The target was a DUF3426 domain-containing protein from unclassified Candidatus Rokubacteria, and the binder was a nanobody. Both chains were numbered sequentially from their first residue.

Target sequence: MRARALPLALVLLVLAAGAARAQNFGGARPEERLFSIQSETARTPSGDAVVRGFVENRGDAWVTRVVLLVEGLDAAGRVVGWAYVPVGGEIGPGARDWFDARAPALGATFRVRVHSFEYLPRGGG

Starting binder sequence: QVQLVESGGGSVQAGGSLRLSCAASGNTLSTYVVGWFRQAPGKEREGVAALAAKYGATYYADSVKGRFTVSLDNAKNTVYLQMNSLKPEDTALYYCAALKPKSPYEFVGFSDFKYWGQGTQVTVSA

Co-folded model of the target and the binder:
């Protein structure tokens, strides 16, 4: 399933690129360096959050079944909730795909990381 | 309605292991999101791990990732929290809790859990 939404003309960039150095976040996986995520949070009139952006495949192989983990954080940085967000389709080397996730109004900021993915052994060709 | 009873708490030295159990009656846990929470004295209760068995998905707080594992035994209607490599900062009263989801894609908020156990104490000495 593909999530398609028009990006806001925003560029509020929170890049995780290159952040793998010395991070000991409970067993962070080396494959997290294979992806770059850019995201922003917008609010609906009801106050719900819409967390959206792009996930980029930095690796040499096609991937599929990418699932993102979206965590809501309170002002102290504590996790107040989570969701898994599948990114539909296949993402080629150097390509990116759009994602869009809705969360309830928690008064929180959000953190997005890749949870899982699969290599596509037959190639995207 | 579901009733939850935790067990398996106790005292252990740092580096040790414990397995907590959350046995349920009144309904089957496989249709719930089951979370483990902990509260140390003088601190706010925090979410530790969760299992959404319907989706085959688990969540772990960064502070326990790689050390704790949550699982479900459907036949016993019991969720386990396996805690390895325990540290003194893991000392807390541990609770299991359950949330009946309303839709497949909803955000799981830790404040939305409705059914709670009474808690089981875990003490980790240096």
């Amino acid at each position: 399933m593909r999530a398609r939404a028009l990006p806001l003309a925003l560029v509020l960039l929170v890049l995780a690129a290159g952040a793998a150095r010395a991070q000991n976040f409970g067993g962070a996986r080396p494959e997290e360096r294979l992806f770059s995520i850019q995201s922003e949070t917008a609010r609906t009139p009801s106050g719900d959050a819409v967390v959206r952006g792009f996930v980029e495949n930095r690796g040499d192989a096609w991937v599929t079944r990418v699932v993102l983990l979206v965590e809501g954080l309170d002002a102290a940085g504590r996790v107040v909730g989570w969701a898994y967000v599948p990114v539909g389709g296949e993402i080629g080397p150097g390509a990116r795909d759009w994602f869009d996730a809705r969360a309830p109004a928690l008064g929180a900021t959000f953190r997005v990381r890749v949870h899982s993915f699969e290599y596509l052994p037959r190639g995207g060709g | 309605q579901v009733q939850l009873v935790e067990s398996g708490g106790g005292s252990v030295q740092a580096g040790g292991s414990l397995r907590l159990s959350c046995a349920a009656s009144g309904n089957t846990l496989s249709t719930y999101v089951v979370g483990w929470f902990r509260q140390a004295p003088g601190k706010e209760r925090e979410g530790v791990a969760a299992l959404a068995a319907k989706y085959g998905a688990t969540y772990y707080a960064d502070s326990v990732k790689g050390r704790f594992t949550v699982s479900l035994d459907n036949a016993k209607n019991t969720v386990y929290l396996q805690m390895n490599s325990l540290k003194p900062e893991d000392t807390a009263l541990y609770y299991c809790a359950a949330l009946k989801p309303k839709s497949p894609y909803e955000f799981v908020g830790f404040s939305d859990f409705k059914y709670w156990g009474q808690g089981t104490q875990v003490t980790v000495s240096a």

All structures and binding effects described here were computed, not measured, and should be read as predictions, not laboratory results.

The first mutant carried two CDR3 mutations in the binder, Phe107→Tyr and Phe110→Leu. Phe107 had sat against the target's Gly81, Trp82, Ala83, Ala103, Pro104 and Phe110; binder Phe110 had lain on target Val79, Val80 and Trp82, with a backbone-to-backbone hydrogen bond to Val80. Relative to the best design so far, here the starting binder, the pair was predicted to make the interaction with the target much weaker. It was dropped. The model could not place either new side chain reliably. One plausible reason is that tyrosine brought a polar hydroxyl into a largely nonpolar contact while leucine gave up an aromatic ring, but the two effects were not separated.

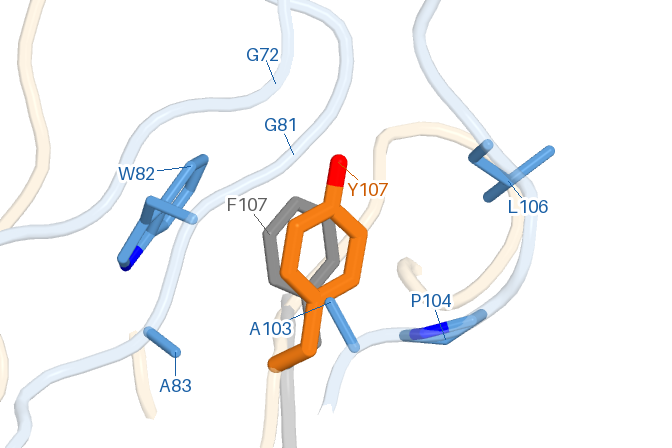
Close-up of binder Phe107→Tyr, old side chain gray and new one orange, near the target's Trp82, Ala83, Pro104 and Leu106 in blue. Here and below, any dashes link polar atoms that lie close in one sampled model; the discussion ignores those that don't recur across predictions.

The next mutant joined Phe107→Val to Val108→Ala, both in CDR3. Phe107 had the broad contact just described, and its neighbor Val108 touched target Trp82 with its side chain and shared a backbone-to-backbone hydrogen bond with it. It seems, from the model, that this variant binds the target far less strongly than the best design so far, so the starting binder was kept. No dependable pose came back. Both replacements are smaller, which probably cost nonpolar contact, though the share of each is unknown.

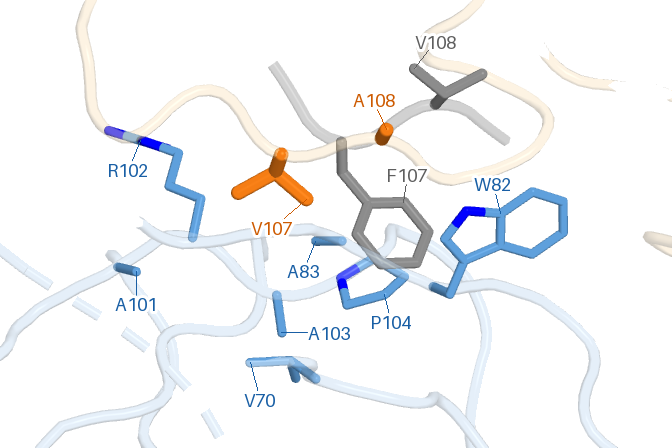
Close-up of binder Phe107→Val and Val108→Ala, with target residues including Trp82, Ala83 and Pro104.

Tried Tyr59→Phe in CDR2 with Val108→Arg in CDR3. Tyr59 had rested on target Leu69, Glu71 and Trp82 and hydrogen-bonded to Glu71; Val108 had its side-chain and backbone contacts with Trp82. Binding to the target drops sharply, per model, and the mutant was set aside. Its interface could not be modelled with confidence. Phenylalanine lacks the hydroxyl that could serve a hydrogen bond, and arginine put a charge where a small nonpolar side chain had been; either may have contributed.

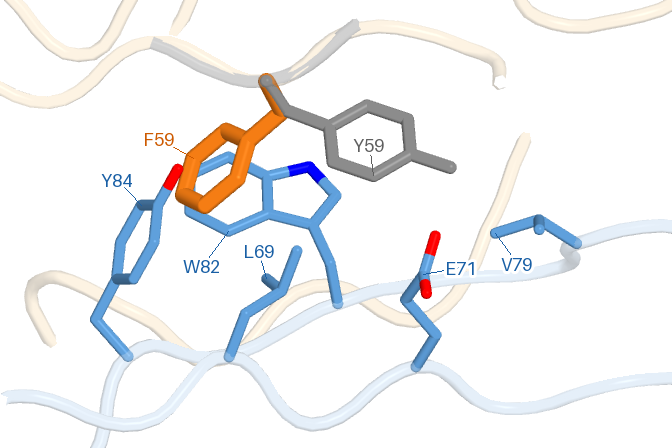
Close-up of binder Tyr59→Phe, the variant laid onto the earlier design's pose, with target Leu69, Glu71, Trp82 and Tyr84.

The following mutant combined Ala52→Met in CDR2 with Pro104→Arg in CDR3. Neither original residue had a steady contact with the target. Ala52→Met plus Pro104→Arg on the target: probable improvement, by the model's estimate. This mutant became the best design so far. Met52 now reached target Trp82, while Arg104 still had no lasting partner. The longer nonpolar side chain at 52 may have helped by adding contact with the tryptophan, but the pair was not split, so Arg104 cannot be ruled in or out.

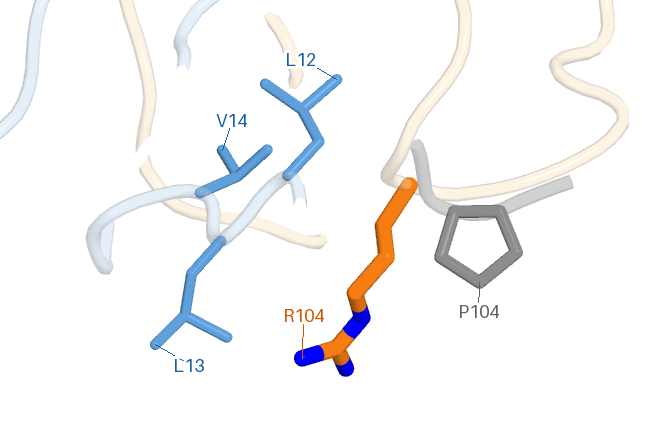
Close-up of binder Pro104→Arg, the old binder laid onto the new pose, with target Leu12, Leu13 and Val14.

On that background came Tyr105→Asp and Val108→Ala, both in CDR3. Tyr105 had no steady target contact; Val108 kept its place on target Trp82, including the backbone hydrogen bond. Once this variant is considered, binding of the binder to the target is expected to decrease greatly relative to the best design so far. The mutations were not kept. The model settled on no reliable arrangement. Aspartate exchanged an aromatic ring for a negative charge and alanine trimmed a nonpolar side chain, so either could be involved.

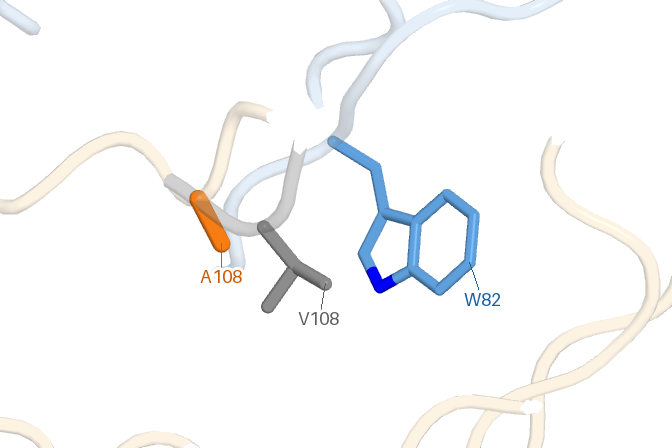
Close-up of binder Val108→Ala with target Trp82.

Another CDR3 pair was Tyr105→Asn with Phe110→Ile. Tyr105 again started without a steady contact, whereas binder Phe110 lay across target Val79, Val80 and Trp82 and shared a backbone hydrogen bond with Val80. After these mutations, the binder is predicted to show a large loss in affinity relative to the best design so far, which therefore stood. The placement of both new residues was uncertain. Both mutations removed an aromatic ring, a possible common cause, but the pair does not show which one mattered.

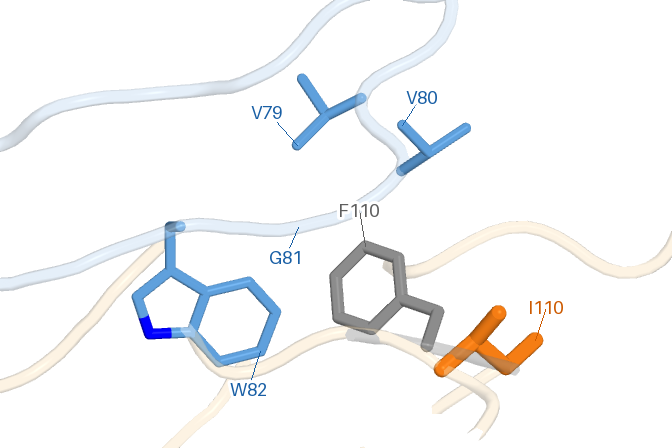
Close-up of binder Phe110→Ile with target Val79, Val80, Gly81 and Trp82.

Next, Tyr105→Leu was made alone. The tyrosine had no steady target contact in the best design so far. Relative to that design, the mutation makes the interaction with the target much weaker, according to the model, and it was discarded. Leu105 did gain a contact with target Pro86, while binder Met52 lost its hold on target Trp82. That lost contact may be part of the cost, but the contacts do not fully explain so large a fall.

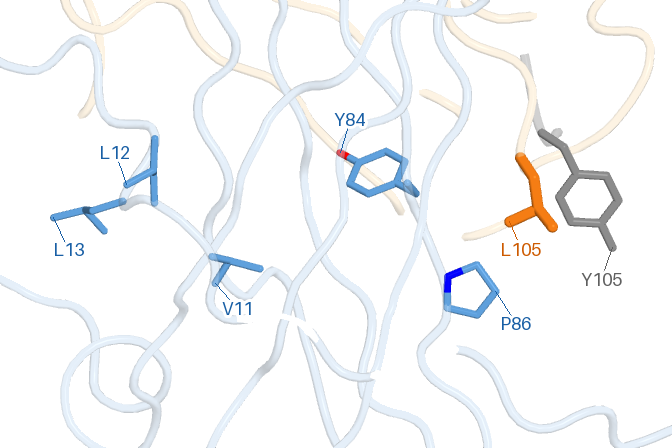
Close-up of binder Tyr105→Leu with target Leu12, Leu13, Tyr84 and Pro86.

Tyr105→Leu was then joined by Glu106→Leu. Tyr105 had no steady contact, and Glu106 only brushed target Ala83. It seems, again by prediction, that this variant binds the target far less strongly than the best design so far; it was not carried forward. The binder shifted on the target, Leu105 found no steady partner, and Leu106 made only slight contact with target Leu10 and Trp82. Since Tyr105→Leu alone was already predicted to be harmful, the effect of Glu106→Leu remains unclear.

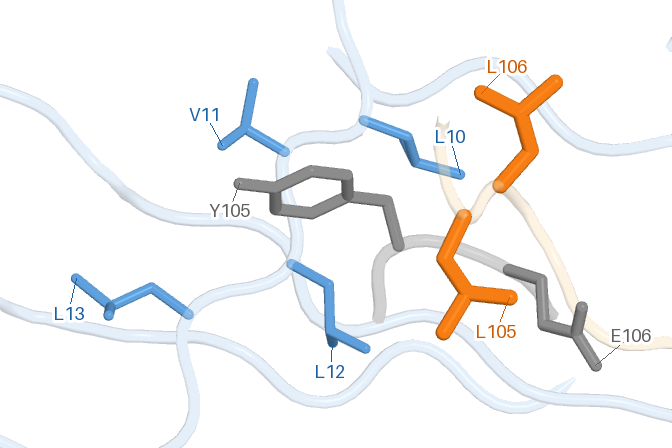
Close-up of binder Tyr105→Leu and Glu106→Leu with target Leu10, Val11, Leu12 and Leu13.

Tried Tyr105→Leu with Val108→Ala. Tyr105 had no steady contact, and Val108 held target Trp82 through side chain and backbone. Binding to the target drops by a large margin, per model, and the previous best was retained. No trustworthy pose emerged. Loss of the aromatic ring at 105 is a likely contributor, given the single mutant; whether the smaller alanine added to the damage cannot be told.

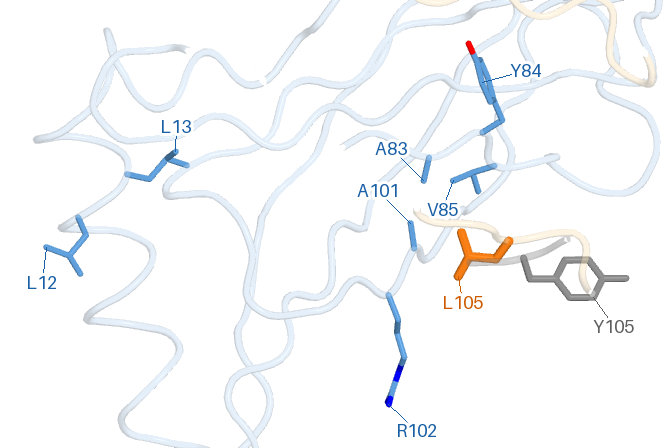
Close-up of binder Tyr105→Leu with target Leu13, Ala83, Tyr84 and Val85.

A single mutation followed at Gly109 in CDR3, Gly109→Phe. The glycine lay lightly against target Val80, Gly81 and Leu106. Gly109→Phe on the target: probable severe impairment, in the model's view, and the mutation was rejected. The new side chain had no confident position. A large ring replacing no side chain at all was probably too bulky for this close spot.

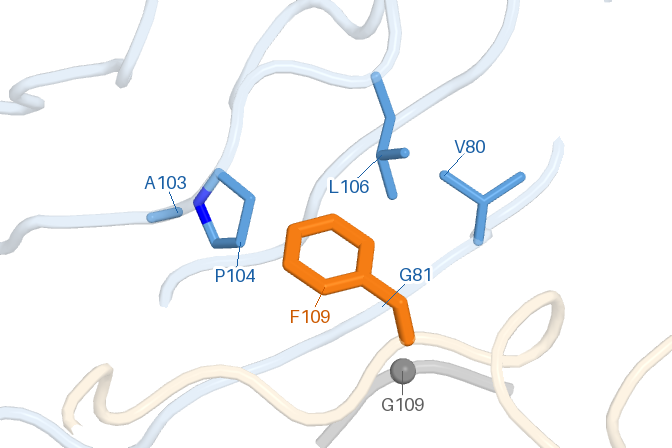
Close-up of binder Gly109→Phe with target Val80, Gly81, Pro104 and Leu106.

The next mutant paired Tyr59→Phe with Arg104→Trp. Tyr59 contacted target Leu69, Glu71 and Trp82, with its hydrogen bond to Glu71; Arg104 had no steady partner. Once this variant is considered, binding of the binder to the target is expected to decrease strongly relative to the best design so far, so Tyr59 and Arg104 stayed. The modelled interface was again unreliable. Losing the tyrosine hydroxyl is a reasonable suspect, but Arg104→Trp changed at the same time and may share the blame.

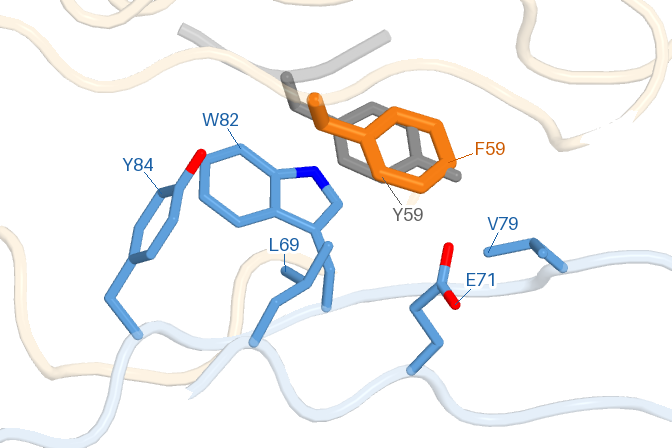
Close-up of binder Tyr59→Phe with target Leu69, Glu71, Trp82 and Tyr84.

Thr58→Ala in CDR2 was combined with Phe107→Leu in CDR3. Thr58 made a hydrogen bond to target Tyr84 through its own backbone, and Phe107 covered target Gly81, Trp82, Ala83, Ala103, Pro104, Leu106 and Phe110. After these mutations, the binder is predicted to show a large loss in affinity relative to the best design so far, and neither was kept. The pose could not be trusted. Leucine is nonpolar but lacks the aromatic ring, which may have mattered on this broad surface; the contribution of Thr58→Ala is unresolved.

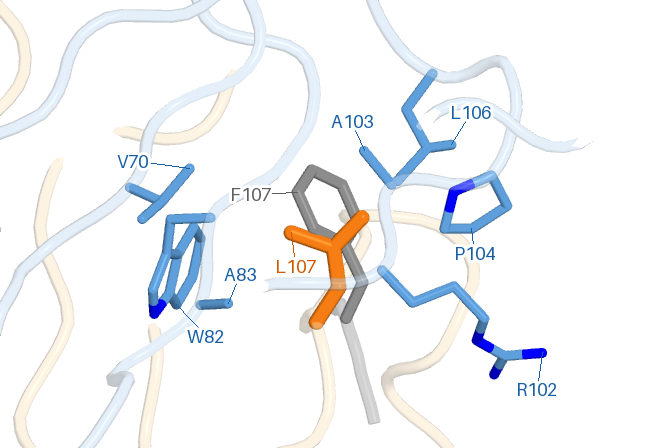
Close-up of binder Phe107→Leu with target Trp82, Ala83, Pro104 and Leu106.

Gly109→Ala was tested alone. Gly109 made light contact with target Val80, Gly81 and Leu106. Relative to the best design so far, the mutation makes the interaction with the target stronger, the model predicted, and it was carried forward. Ala109 kept the same light contacts, while Met52 no longer held target Trp82. A methyl group is evidently small enough to be modelled here, but the contacts do not show where the gain came from.

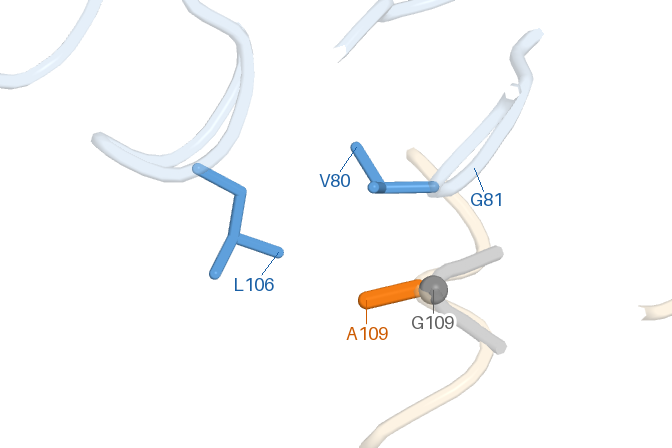
Close-up of binder Gly109→Ala with target Val80, Gly81 and Leu106.

Next came Thr58→Val in CDR2 and Ser111→Arg in CDR3. Thr58 offered its backbone hydrogen bond to target Tyr84, and Ser111 only grazed target Leu106. It seems, by prediction, that this variant binds the target more strongly than the best design so far, and it took over that role. Val58 preserved the backbone bond, and binder Arg111 lay more fully against target Leu106. The longer arginine side chain may have helped by widening that contact, though the two mutations were not separated.

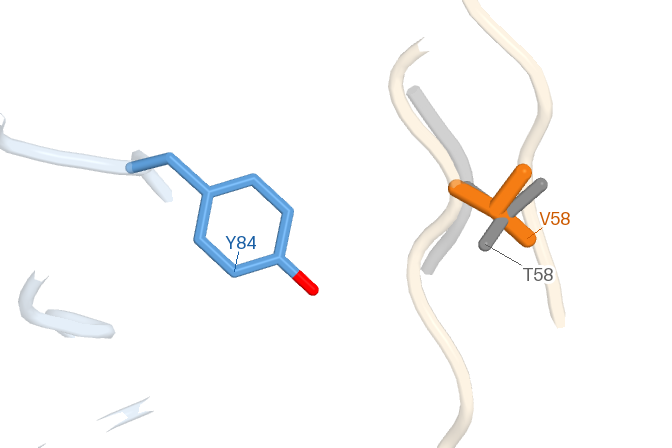
Close-up of binder Thr58→Val with target Tyr84.

Tried Ala57→Tyr with Tyr59→Ser, both in CDR2. Ala57 touched target Tyr84; Tyr59 had its contacts with Leu69, Glu71 and Trp82 and its hydrogen bond to Glu71. Binding to the target drops heavily, per model, and the mutant was abandoned. The binder moved: Tyr57 met target Val67, Tyr84 and His115, Val58 turned its backbone bond to His115, and Ser59 kept only faint contact with Leu69 and Tyr84. Serine is much smaller than tyrosine, which may explain the lost contact at 59, but the bulkier residue 57 could also have driven the shift.

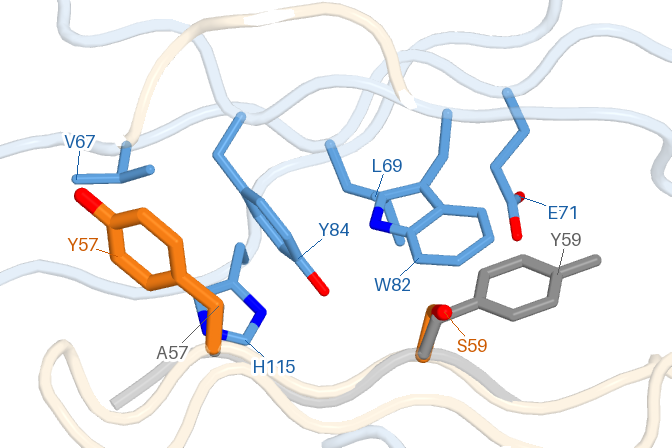
Close-up of binder Ala57→Tyr and Tyr59→Ser, the old binder laid onto the new pose, with target Val67, Glu71, Trp82, Tyr84 and His115.

Val108→Tyr was made alone in CDR3. Val108 held target Trp82 by side chain and backbone. Val108→Tyr on the target: probable wash, as modelled, so the best design so far was left unchanged. Tyr108 kept both interactions with Trp82. Nearby, Met52 touched target Tyr84, Ala109 touched Leu106 and binder Phe113 reached Trp82, yet these additions brought no predicted gain. An aromatic side chain seems able to stand in for valine against the tryptophan.

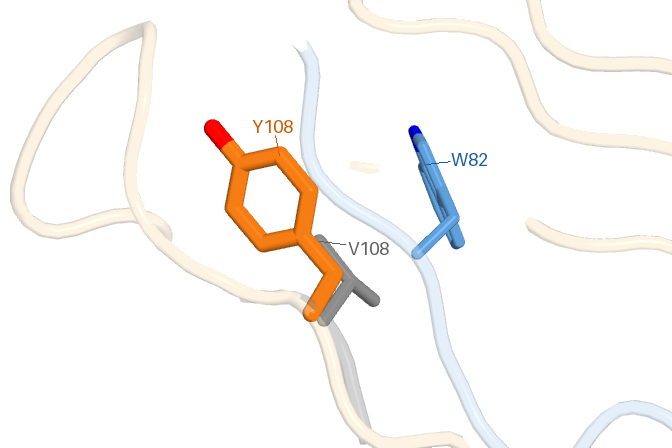
Close-up of binder Val108→Tyr with target Trp82.

The best design overall was therefore the one carrying Ala52→Met, Thr58→Val, Pro104→Arg, Gly109→Ala and Ser111→Arg. It was predicted to bind far better than the starting binder, with a confidently modelled interface.

Final binder sequence: QVQLVESGGGSVQAGGSLRLSCAASGNTLSTYVVGWFRQAPGKEREGVAALMAKYGAVYYADSVKGRFTVSLDNAKNTVYLQMNSLKPEDTALYYCAALKPKSRYEFVAFRDFKYWGQGTQVTVSA

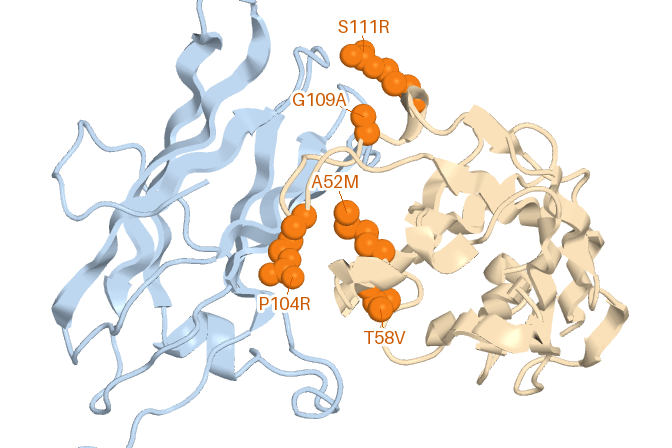
The whole final complex, target pale blue and binder pale orange, with the side chains that differ from the start shown as orange spheres.

For this target, the predictions favor a binder that covers the nonpolar surface around Trp82. Binder Phe107 and Phe110 carry much of that contact, and every mutant that changed either was predicted to be much worse, though always alongside another mutation. Keeping both aromatic is the safer reading. Position 108 suits a nonpolar or aromatic side chain: valine and tyrosine were predicted to be equivalent, while alanine and arginine appeared only in failing pairs.

Tyr105 is best kept. Leucine alone was predicted to be very costly, even though the tyrosine often showed no steady contact; in the final model it lay against target Pro86. Position 109 needs a very small residue, with alanine favored over glycine and phenylalanine strongly disfavored.

In CDR2, Tyr59 should probably stay for its contacts with Leu69, Glu71 and Trp82, although it was never changed alone. Position 58 acts through its backbone, and valine kept that bond. Met52 and Arg104 arrived together, as did Val58 and Arg111, so each pair is favored as a pair. Asp62, never varied, was modelled in salt bridges with target Arg111 and Arg113, which makes a negative charge there sensible to retain.